The target was an FHA domain-containing protein from Nocardia, possibly a single domain of it, with the sequence: MRPVLDRAVGALILENGTAYPLDRPYVIGRGPQADDAVRAATAAPIVIQRDRHVSRVHAYVSVDDGKVFVRDATATSGTFIAPPGTDQWTRITTSPTELRPGWSVRISDRVLTYRPDDHPTP

Its site, a patch of strands and adjoining loops, was addressed by an antibody Fv with the starting sequence: VH: EVQLVQSGAEVKKPGASVKVSCKASGYTFTDYAMHWVRQAPGQGLEWIGGIIIRFDYTFYRRKFQGRVTMTADTSTSTVYMELSSLRSEDTAVYYCARQLGQLSPYDYWGQGTLVTVSS VL: DVQVTQSPSSLSASVGDRVTITCRSSESVLDSDGKSQLSWYLHKPGKAPQLLIYEASTRASGVPDRFSGSGSGTDFTLTISSLQPEDFATYYCQQTLESPFTFGQGTKVEIK

Folding the sequences together gives this model.
Amino acid sequence: MRPVLDRAVGALILENGTAYPLDRPYVIGRGPQADDAVRAATAAPIVIQRDRHVSRVHAYVSVDDGKVFVRDATATSGTFIAPPGTDQWTRITTSPTELRPGWSVRISDRVLTYRPDDHPTP
Amino acid sequence: EVQLVQSGAEVKKPGASVKVSCKASGYTFTDYAMHWVRQAPGQGLEWIGGIIIRFDYTFYRRKFQGRVTMTADTSTSTVYMELSSLRSEDTAVYYCARQLGQLSPYDYWGQGTLVTVSS
Amino acid sequence: DVQVTQSPSSLSASVGDRVTITCRSSESVLDSDGKSQLSWYLHKPGKAPQLLIYEASTRASGVPDRFSGSGSGTDFTLTISSLQPEDFATYYCQQTLESPFTFGQGTKVEIK
Repeated sequence: MRPVLDRAVGALILENGTAYPLDRPYVIGRGPQADDAVRAATAAPIVIQRDRHVSRVHAYVSVDDGKVFVRDATATSGTFIAPPGTDQWTRITTSPTELRPGWSVRISDRVLTYRPDDHPTP
Repeated sequence: EVQLVQSGAEVKKPGASVKVSCKASGYTFTDYAMHWVRQAPGQGLEWIGGIIIRFDYTFYRRKFQGRVTMTADTSTSTVYMELSSLRSEDTAVYYCARQLGQLSPYDYWGQGTLVTVSS
Repeated sequence: DVQVTQSPSSLSASVGDRVTITCRSSESVLDSDGKSQLSWYLHKPGKAPQLLIYEASTRASGVPDRFSGSGSGTDFTLTISSLQPEDFATYYCQQTLESPFTFGQGTKVEIK
């Protein structure tokens, strides 16, 4: 059984319901284990399977002072973000861009949504 | 002891809506996702969708998108599934099921709720 | 969508028989952790489905040893080593790697 998430600012949730707790940095890609941070265990991988348009190392996610940031890793197909409830995707750069609660990041045709922790814990 | 207790059988006319409840007990309600699965007479099991309760995140099978809404009430540990614009082919037993863990199957199921749609 | 197909659709067997049911997915259901997200359920009329096997081969709590699962990626097998009277039911496989989380069409195991 996979553990329930510990307290974090929230999670990035992939469309299949897989939740990645935002208490650590991530590398998103088709083969993110190629990234030095994943090999050094200073970031965790988010693997996007079965999509040839996803770069091996596609995007980076970081958490700094309770805020979530995403940046493109010079991915061929680009990395995009959108506010909640819209399909208006904005391409981001290799510089960190804040991902606000409820916003989504798109990698090729795959979408991850930042959901805040809706379970208040004292 | 984990229990999922669903609301009673419903008889509806085409075009109506139905809201089925699933009350959970015996575990930390917000630590698990809840899914809904149905079985029409003479048919196999069909996944409808799910809700990750902690994050209030829903995801639905495409054929139900726009007709189904799943919600959770953490104060009563109850999940609801509402299906609108009912058709005769929506006649089925509807089950709620607790997801064992991420990407995992369903270890506990409700007893089922028969929804009959007839003119 | 990932399709899962069971074989056979039905079978007749006697108590004590060894029963084998197969499930094939149209895409690999192997996740990035090397686990195949394929599960098996037992379903009797008027009752809720019961989880038997998850991650292709892990027996759920309280499930008798006669039930075993094997396979990886796309090809999976449920085996009942010695069929018991309570095992006459319909069996379903399900993949939970990608939404929609599809079930096989079912395999009805009937008394001979």

Numbering ran sequentially along each chain and followed no antibody scheme. In the starting model, VH lay across target strand residues including G10, A11, I13, G17 and R115, and reached the loop carrying D117 to H119. VL met target V47, Q49 and R50, and both chains touched target N16. Every structure and outcome described here was computed, and none was measured in the laboratory. Each candidate was made from the best design so far, the incumbent, and compared with it.

## Candidate 1: VH G101P and VL L30Y

The pairing of VH G101P with VL L30Y merited attention because it was predicted to impair binding severely. VH G101, in CDR-H3, had made no steady target contact, while the backbone of VL L30, in CDR-L1, had hydrogen-bonded to target Q49. The candidate could not be placed reliably on the target, so its contacts were unknown. Proline may have restricted the shape of CDR-H3, but the two effects could not be separated, and both swaps were dropped.

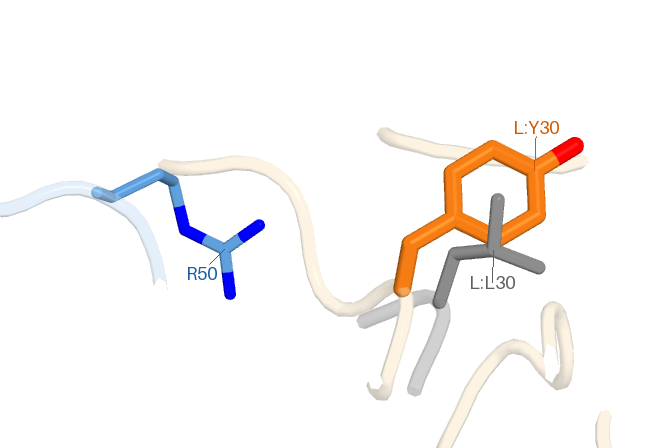
VL L30Y is shown near target R50, with the old side chain in gray, the new one in orange and the target in blue. Here and below, any dashes link polar atoms that lie close in one sampled model; the discussion ignores those that don't recur across predictions.

## Candidate 2: VH G101I

The VH G101I form was predicted to grip the target far less tightly and was discarded. Although the glycine had no lasting contact to lose, replacing it left no dependable model of the complex. The loop plausibly needed either glycine's small size or its backbone freedom, a reading that also fitted the earlier proline.

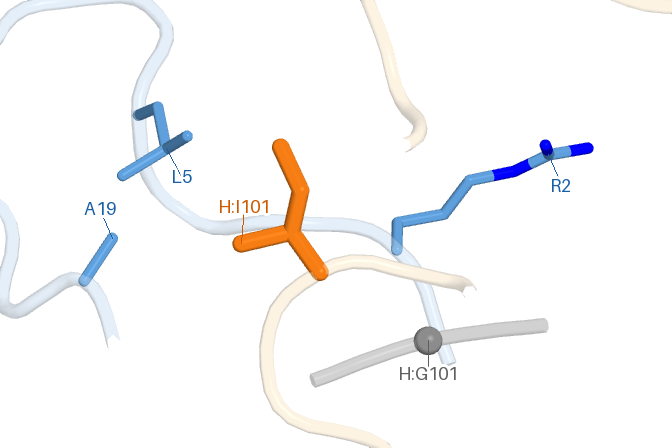
VH G101I is shown with target R2, L5 and A19.

## Candidate 3: VH Y106F

With VH Y106F, predicted binding improved, and the candidate became the incumbent. The swap removed a hydroxyl from CDR-H3 while keeping the aromatic ring. Neither residue touched the target consistently, so the contacts did not explain the gain, though an indirect effect on the loop was possible.

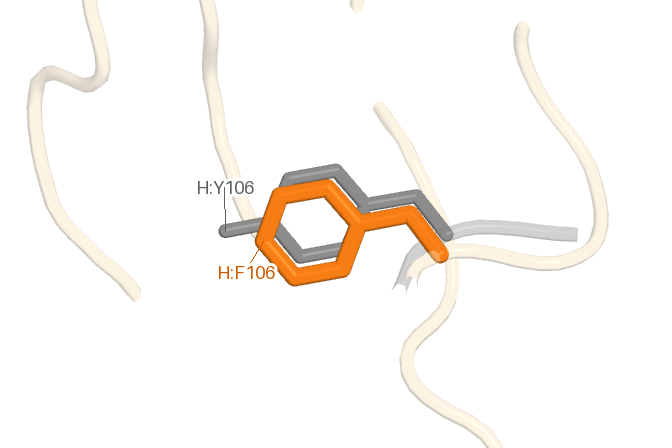
VH Y106F is shown, with no target residue near enough to draw.

## Candidate 4: VL L30E and VL E98S

Introduced into the incumbent, VL L30E and VL E98S produced a large loss in computed binding, and neither was kept. VL E98, in CDR-L3, had formed a salt bridge with target R50, and VL L30 had made its backbone hydrogen bond to target Q49. No trustworthy arrangement emerged afterwards. Serine lacks the charge to pair with arginine, which offered one explanation, but exchanging a hydrophobic leucine for glutamate may also have unsettled CDR-L1.

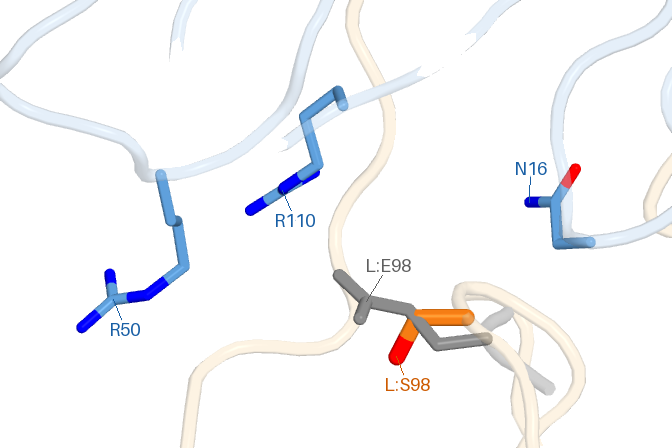
VL E98S is shown with target N16, R50 and R110.

## Candidate 5: VH D56P

VH D56P greatly weakened modelled binding, and the incumbent stood. This CDR-H2 aspartate had lain close to target D118, so removing its negative charge might have relieved a repulsion. Instead, the binder's position on the target became uncertain. Proline limits backbone angles and lacks an amide hydrogen, and it may have distorted the loop between two contacting residues, VH F55 and VH Y57.

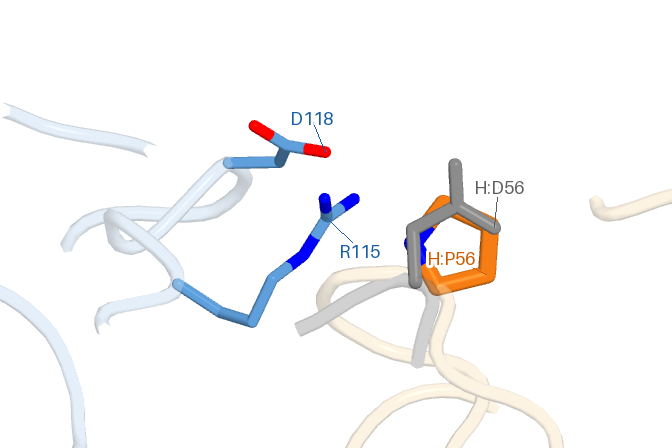
VH D56P is shown with target R115 and D118.

## Candidate 6: VH F55R

The VH F55R variant was expected to leave the binder much less able to bind the target and was set aside. The phenylalanine, in CDR-H2, had rested against target G10, A11, I13, A19 and D117, with its backbone hydrogen-bonded to target R115. The arginine version could not be positioned with confidence. A flexible, charged side chain probably suited this largely nonpolar patch poorly, particularly with the positive target R115 nearby.

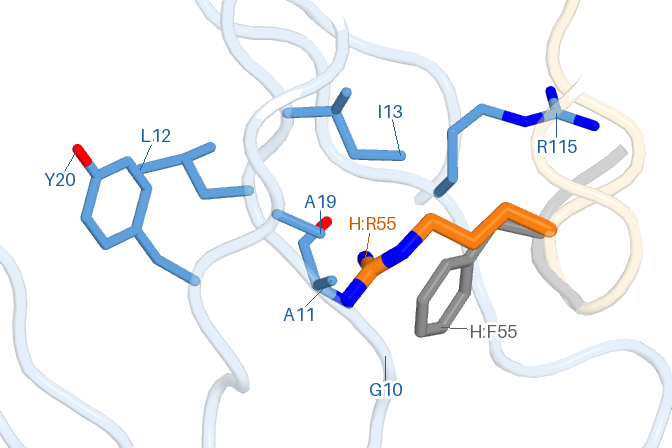
VH F55R, laid onto the earlier design's pose, is shown with target G10, A11, L12, I13, A19, Y20 and R115.

## Candidate 7: VH I52V

VH I52V merited attention because it improved predicted binding, and it joined VH Y106F in the incumbent. Isoleucine at this CDR-H2 position had touched target I13 and G17, whereas valine, one carbon smaller, touched only G17. The lost contact did not itself account for a gain. The shorter side chain, still branched and hydrophobic, may have let neighbouring residues settle more comfortably on the strands.

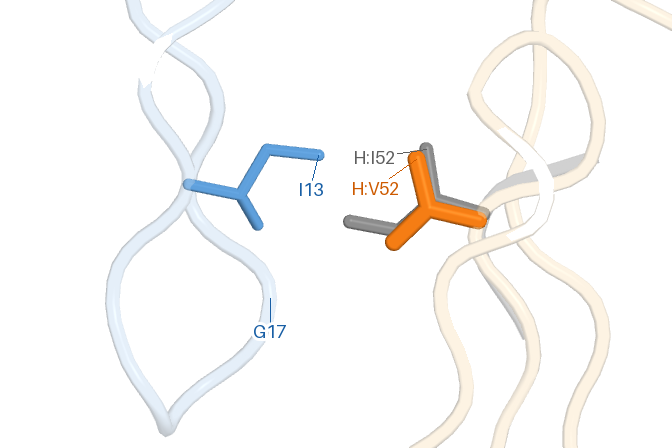
VH I52V is shown with target I13 and G17.

## Candidate 8: VL Q37R

The VL Q37R form was modelled as gripping the target about as tightly as the incumbent and was not adopted. Neither glutamine nor arginine at this CDR-L1 position engaged the target steadily, so the added charge apparently found no partner there. Elsewhere, VH L103 came against target N16, while VL S32 lost its packing with target Q49.

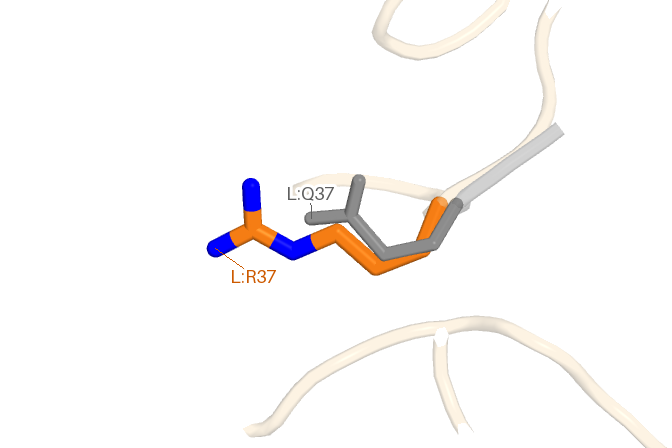
VL Q37R is shown, with no target residue within drawing range.

## Candidate 9: VH D31S

With VH D31S, computed binding held steady, and the incumbent was retained. The CDR-H1 aspartate had made no persistent contact, and serine only grazed target T121. VL S32 again ceased to lie against target Q49. The position seemed too peripheral for its charge to matter much.

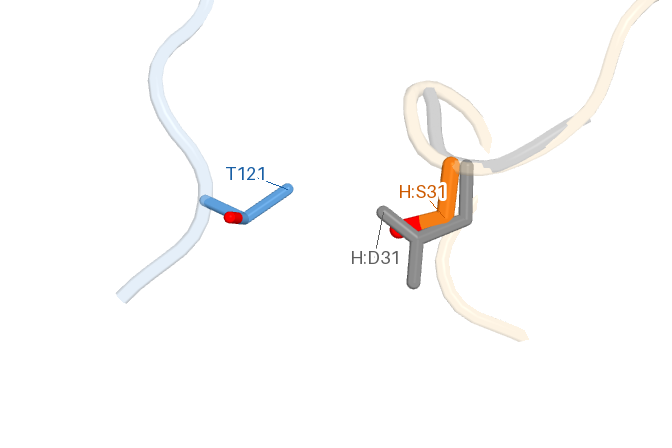
VH D31S is shown with target T121.

## Candidate 10: VL D31G

Introduced into the incumbent, VL D31G produced no net change in predicted binding and was not carried forward. Aspartate and glycine alike merely brushed target Q49, which suggested that this CDR-L1 side chain contributed little. Nearby, VL E27 gained packing against target R50 as VL S32 lost its packing against target Q49.

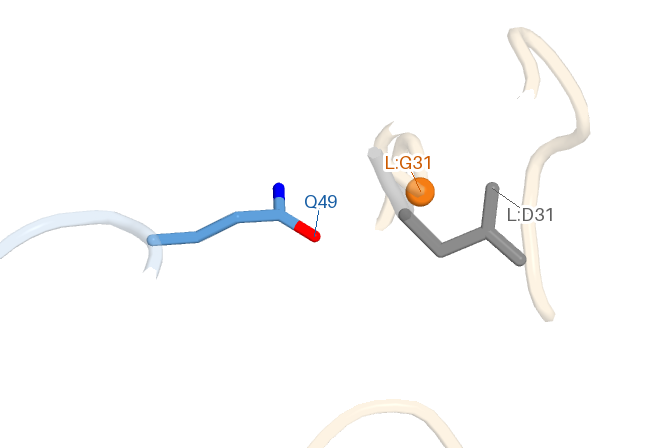
VL D31G is shown with target Q49.

## Candidate 11: VH F59T

VH F59T sharply weakened predicted binding and was rejected. The CDR-H2 phenylalanine had covered target N16 and G17, whereas the threonine version yielded no reliable bound structure. Glycine leaves its backbone exposed, offering a flat surface for an aromatic ring, and threonine was probably too short and polar to cover the same ground.

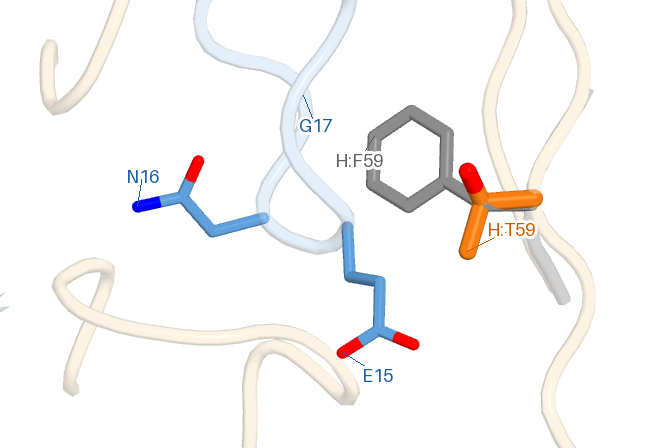
VH F59T is shown with target E15, N16 and G17.

## Candidate 12: VH P105G and VL S36N

The variant carrying VH P105G and VL S36N was expected to leave the binder better able to bind the target, and both swaps entered the incumbent. Neither position, in CDR-H3 and CDR-L1 respectively, held a stable target contact before or after. Elsewhere, VH L103 gained packing against target N16, while VL S99 lost its packing there and VL S32 lost its own with target Q49. A more flexible CDR-H3 may have helped, but the VH L103 contact had also appeared with VL Q37R without benefit. Neither swap could be credited alone.

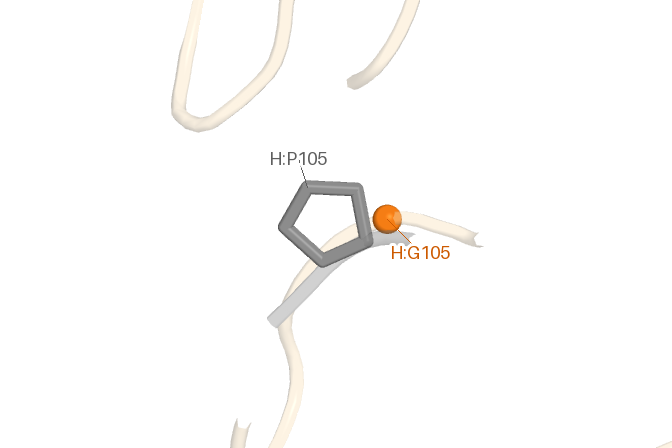
VH P105G is shown, with no target residue close enough to include.

## Candidate 13: VH D31S

VH D31S, tried again in the updated incumbent, merited attention because it still did not move predicted binding. This time neither aspartate nor serine kept any regular contact with the target. The swap was again left out, and its neutrality in two backgrounds supported a peripheral role for the position.

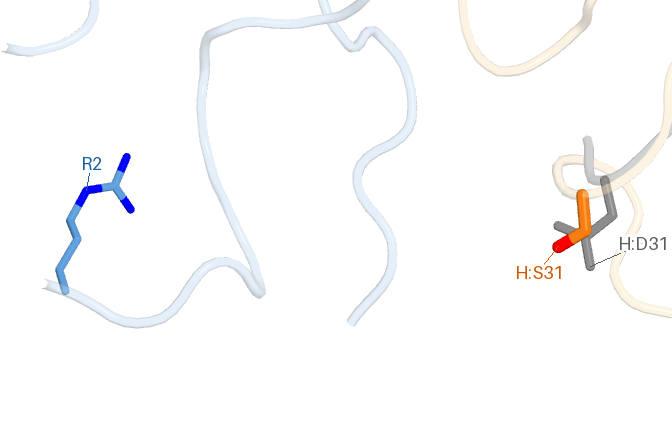
VH D31S is shown with target R2.

## Candidate 14: VH F55Y

The VH F55Y form was predicted to grip the target more tightly and became the incumbent. Tyrosine preserved the packing against target G10, A11, I13, A19, R115 and D117, along with the backbone hydrogen bond to R115. Set beside the arginine result, this suggested that the patch preferred an aromatic ring. No new hydrogen bond appeared for the hydroxyl, however, so the contacts left tyrosine's advantage over phenylalanine unexplained.

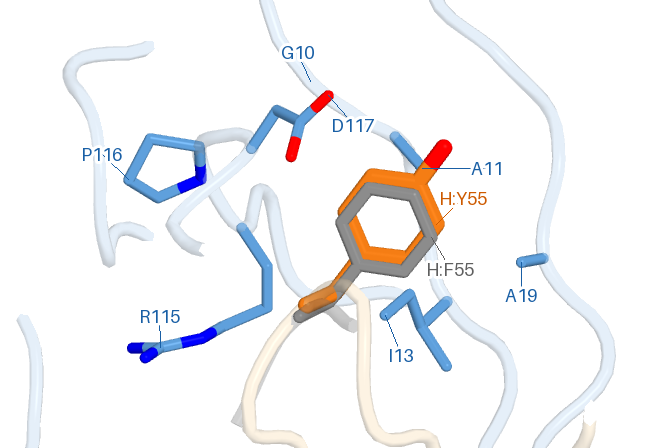
VH F55Y is shown with target G10, A11, I13, A19, R115, P116 and D117.

## The resulting design and the target's preferences

The best design overall carried VH I52V, F55Y, P105G and Y106F together with VL S36N. Its interface was modelled with confidence, and its predicted binding was far better than that of the starting Fv.

Its sequence was: VH: EVQLVQSGAEVKKPGASVKVSCKASGYTFTDYAMHWVRQAPGQGLEWIGGIVIRYDYTFYRRKFQGRVTMTADTSTSTVYMELSSLRSEDTAVYYCARQLGQLSGFDYWGQGTLVTVSS VL: DVQVTQSPSSLSASVGDRVTITCRSSESVLDSDGKNQLSWYLHKPGKAPQLLIYEASTRASGVPDRFSGSGSGTDFTLTISSLQPEDFATYYCQQTLESPFTFGQGTKVEIK

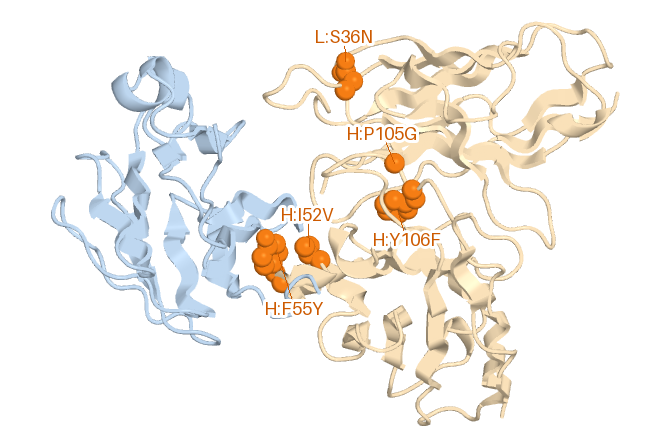
The whole final complex is shown with the target in pale blue, the binder in pale orange and the side chains that differ from the start as orange spheres.

The predictions favored an aromatic CDR-H2 face over the target's strands. This meant tyrosine at VH 55 on the patch around target A11 and I13, phenylalanine at VH 59 over target N16 and G17, and a compact valine at VH 52. VH Y57 added a ring against target I13 and R115, and VH Q102 hydrogen-bonded to the backbone of target A19, although neither was varied. Within CDR-H3, the favored residues were glycine at VH 101, phenylalanine at VH 106 and, in combination with VL N36, glycine at VH 105.

VL held the target's loops through backbone hydrogen bonds from VL S28, L30, S32 and L97 and through the salt bridge between VL E98 and target R50. The predictions favored keeping VL L30 and E98, though each was changed only alongside another swap, and they were indifferent to the swaps tried at VH 31, VL 31 and VL 37. They argued most clearly against replacing the ring at VH 55 with arginine or that at VH 59 with threonine, adding bulk at VH 101, and placing proline at VH 56.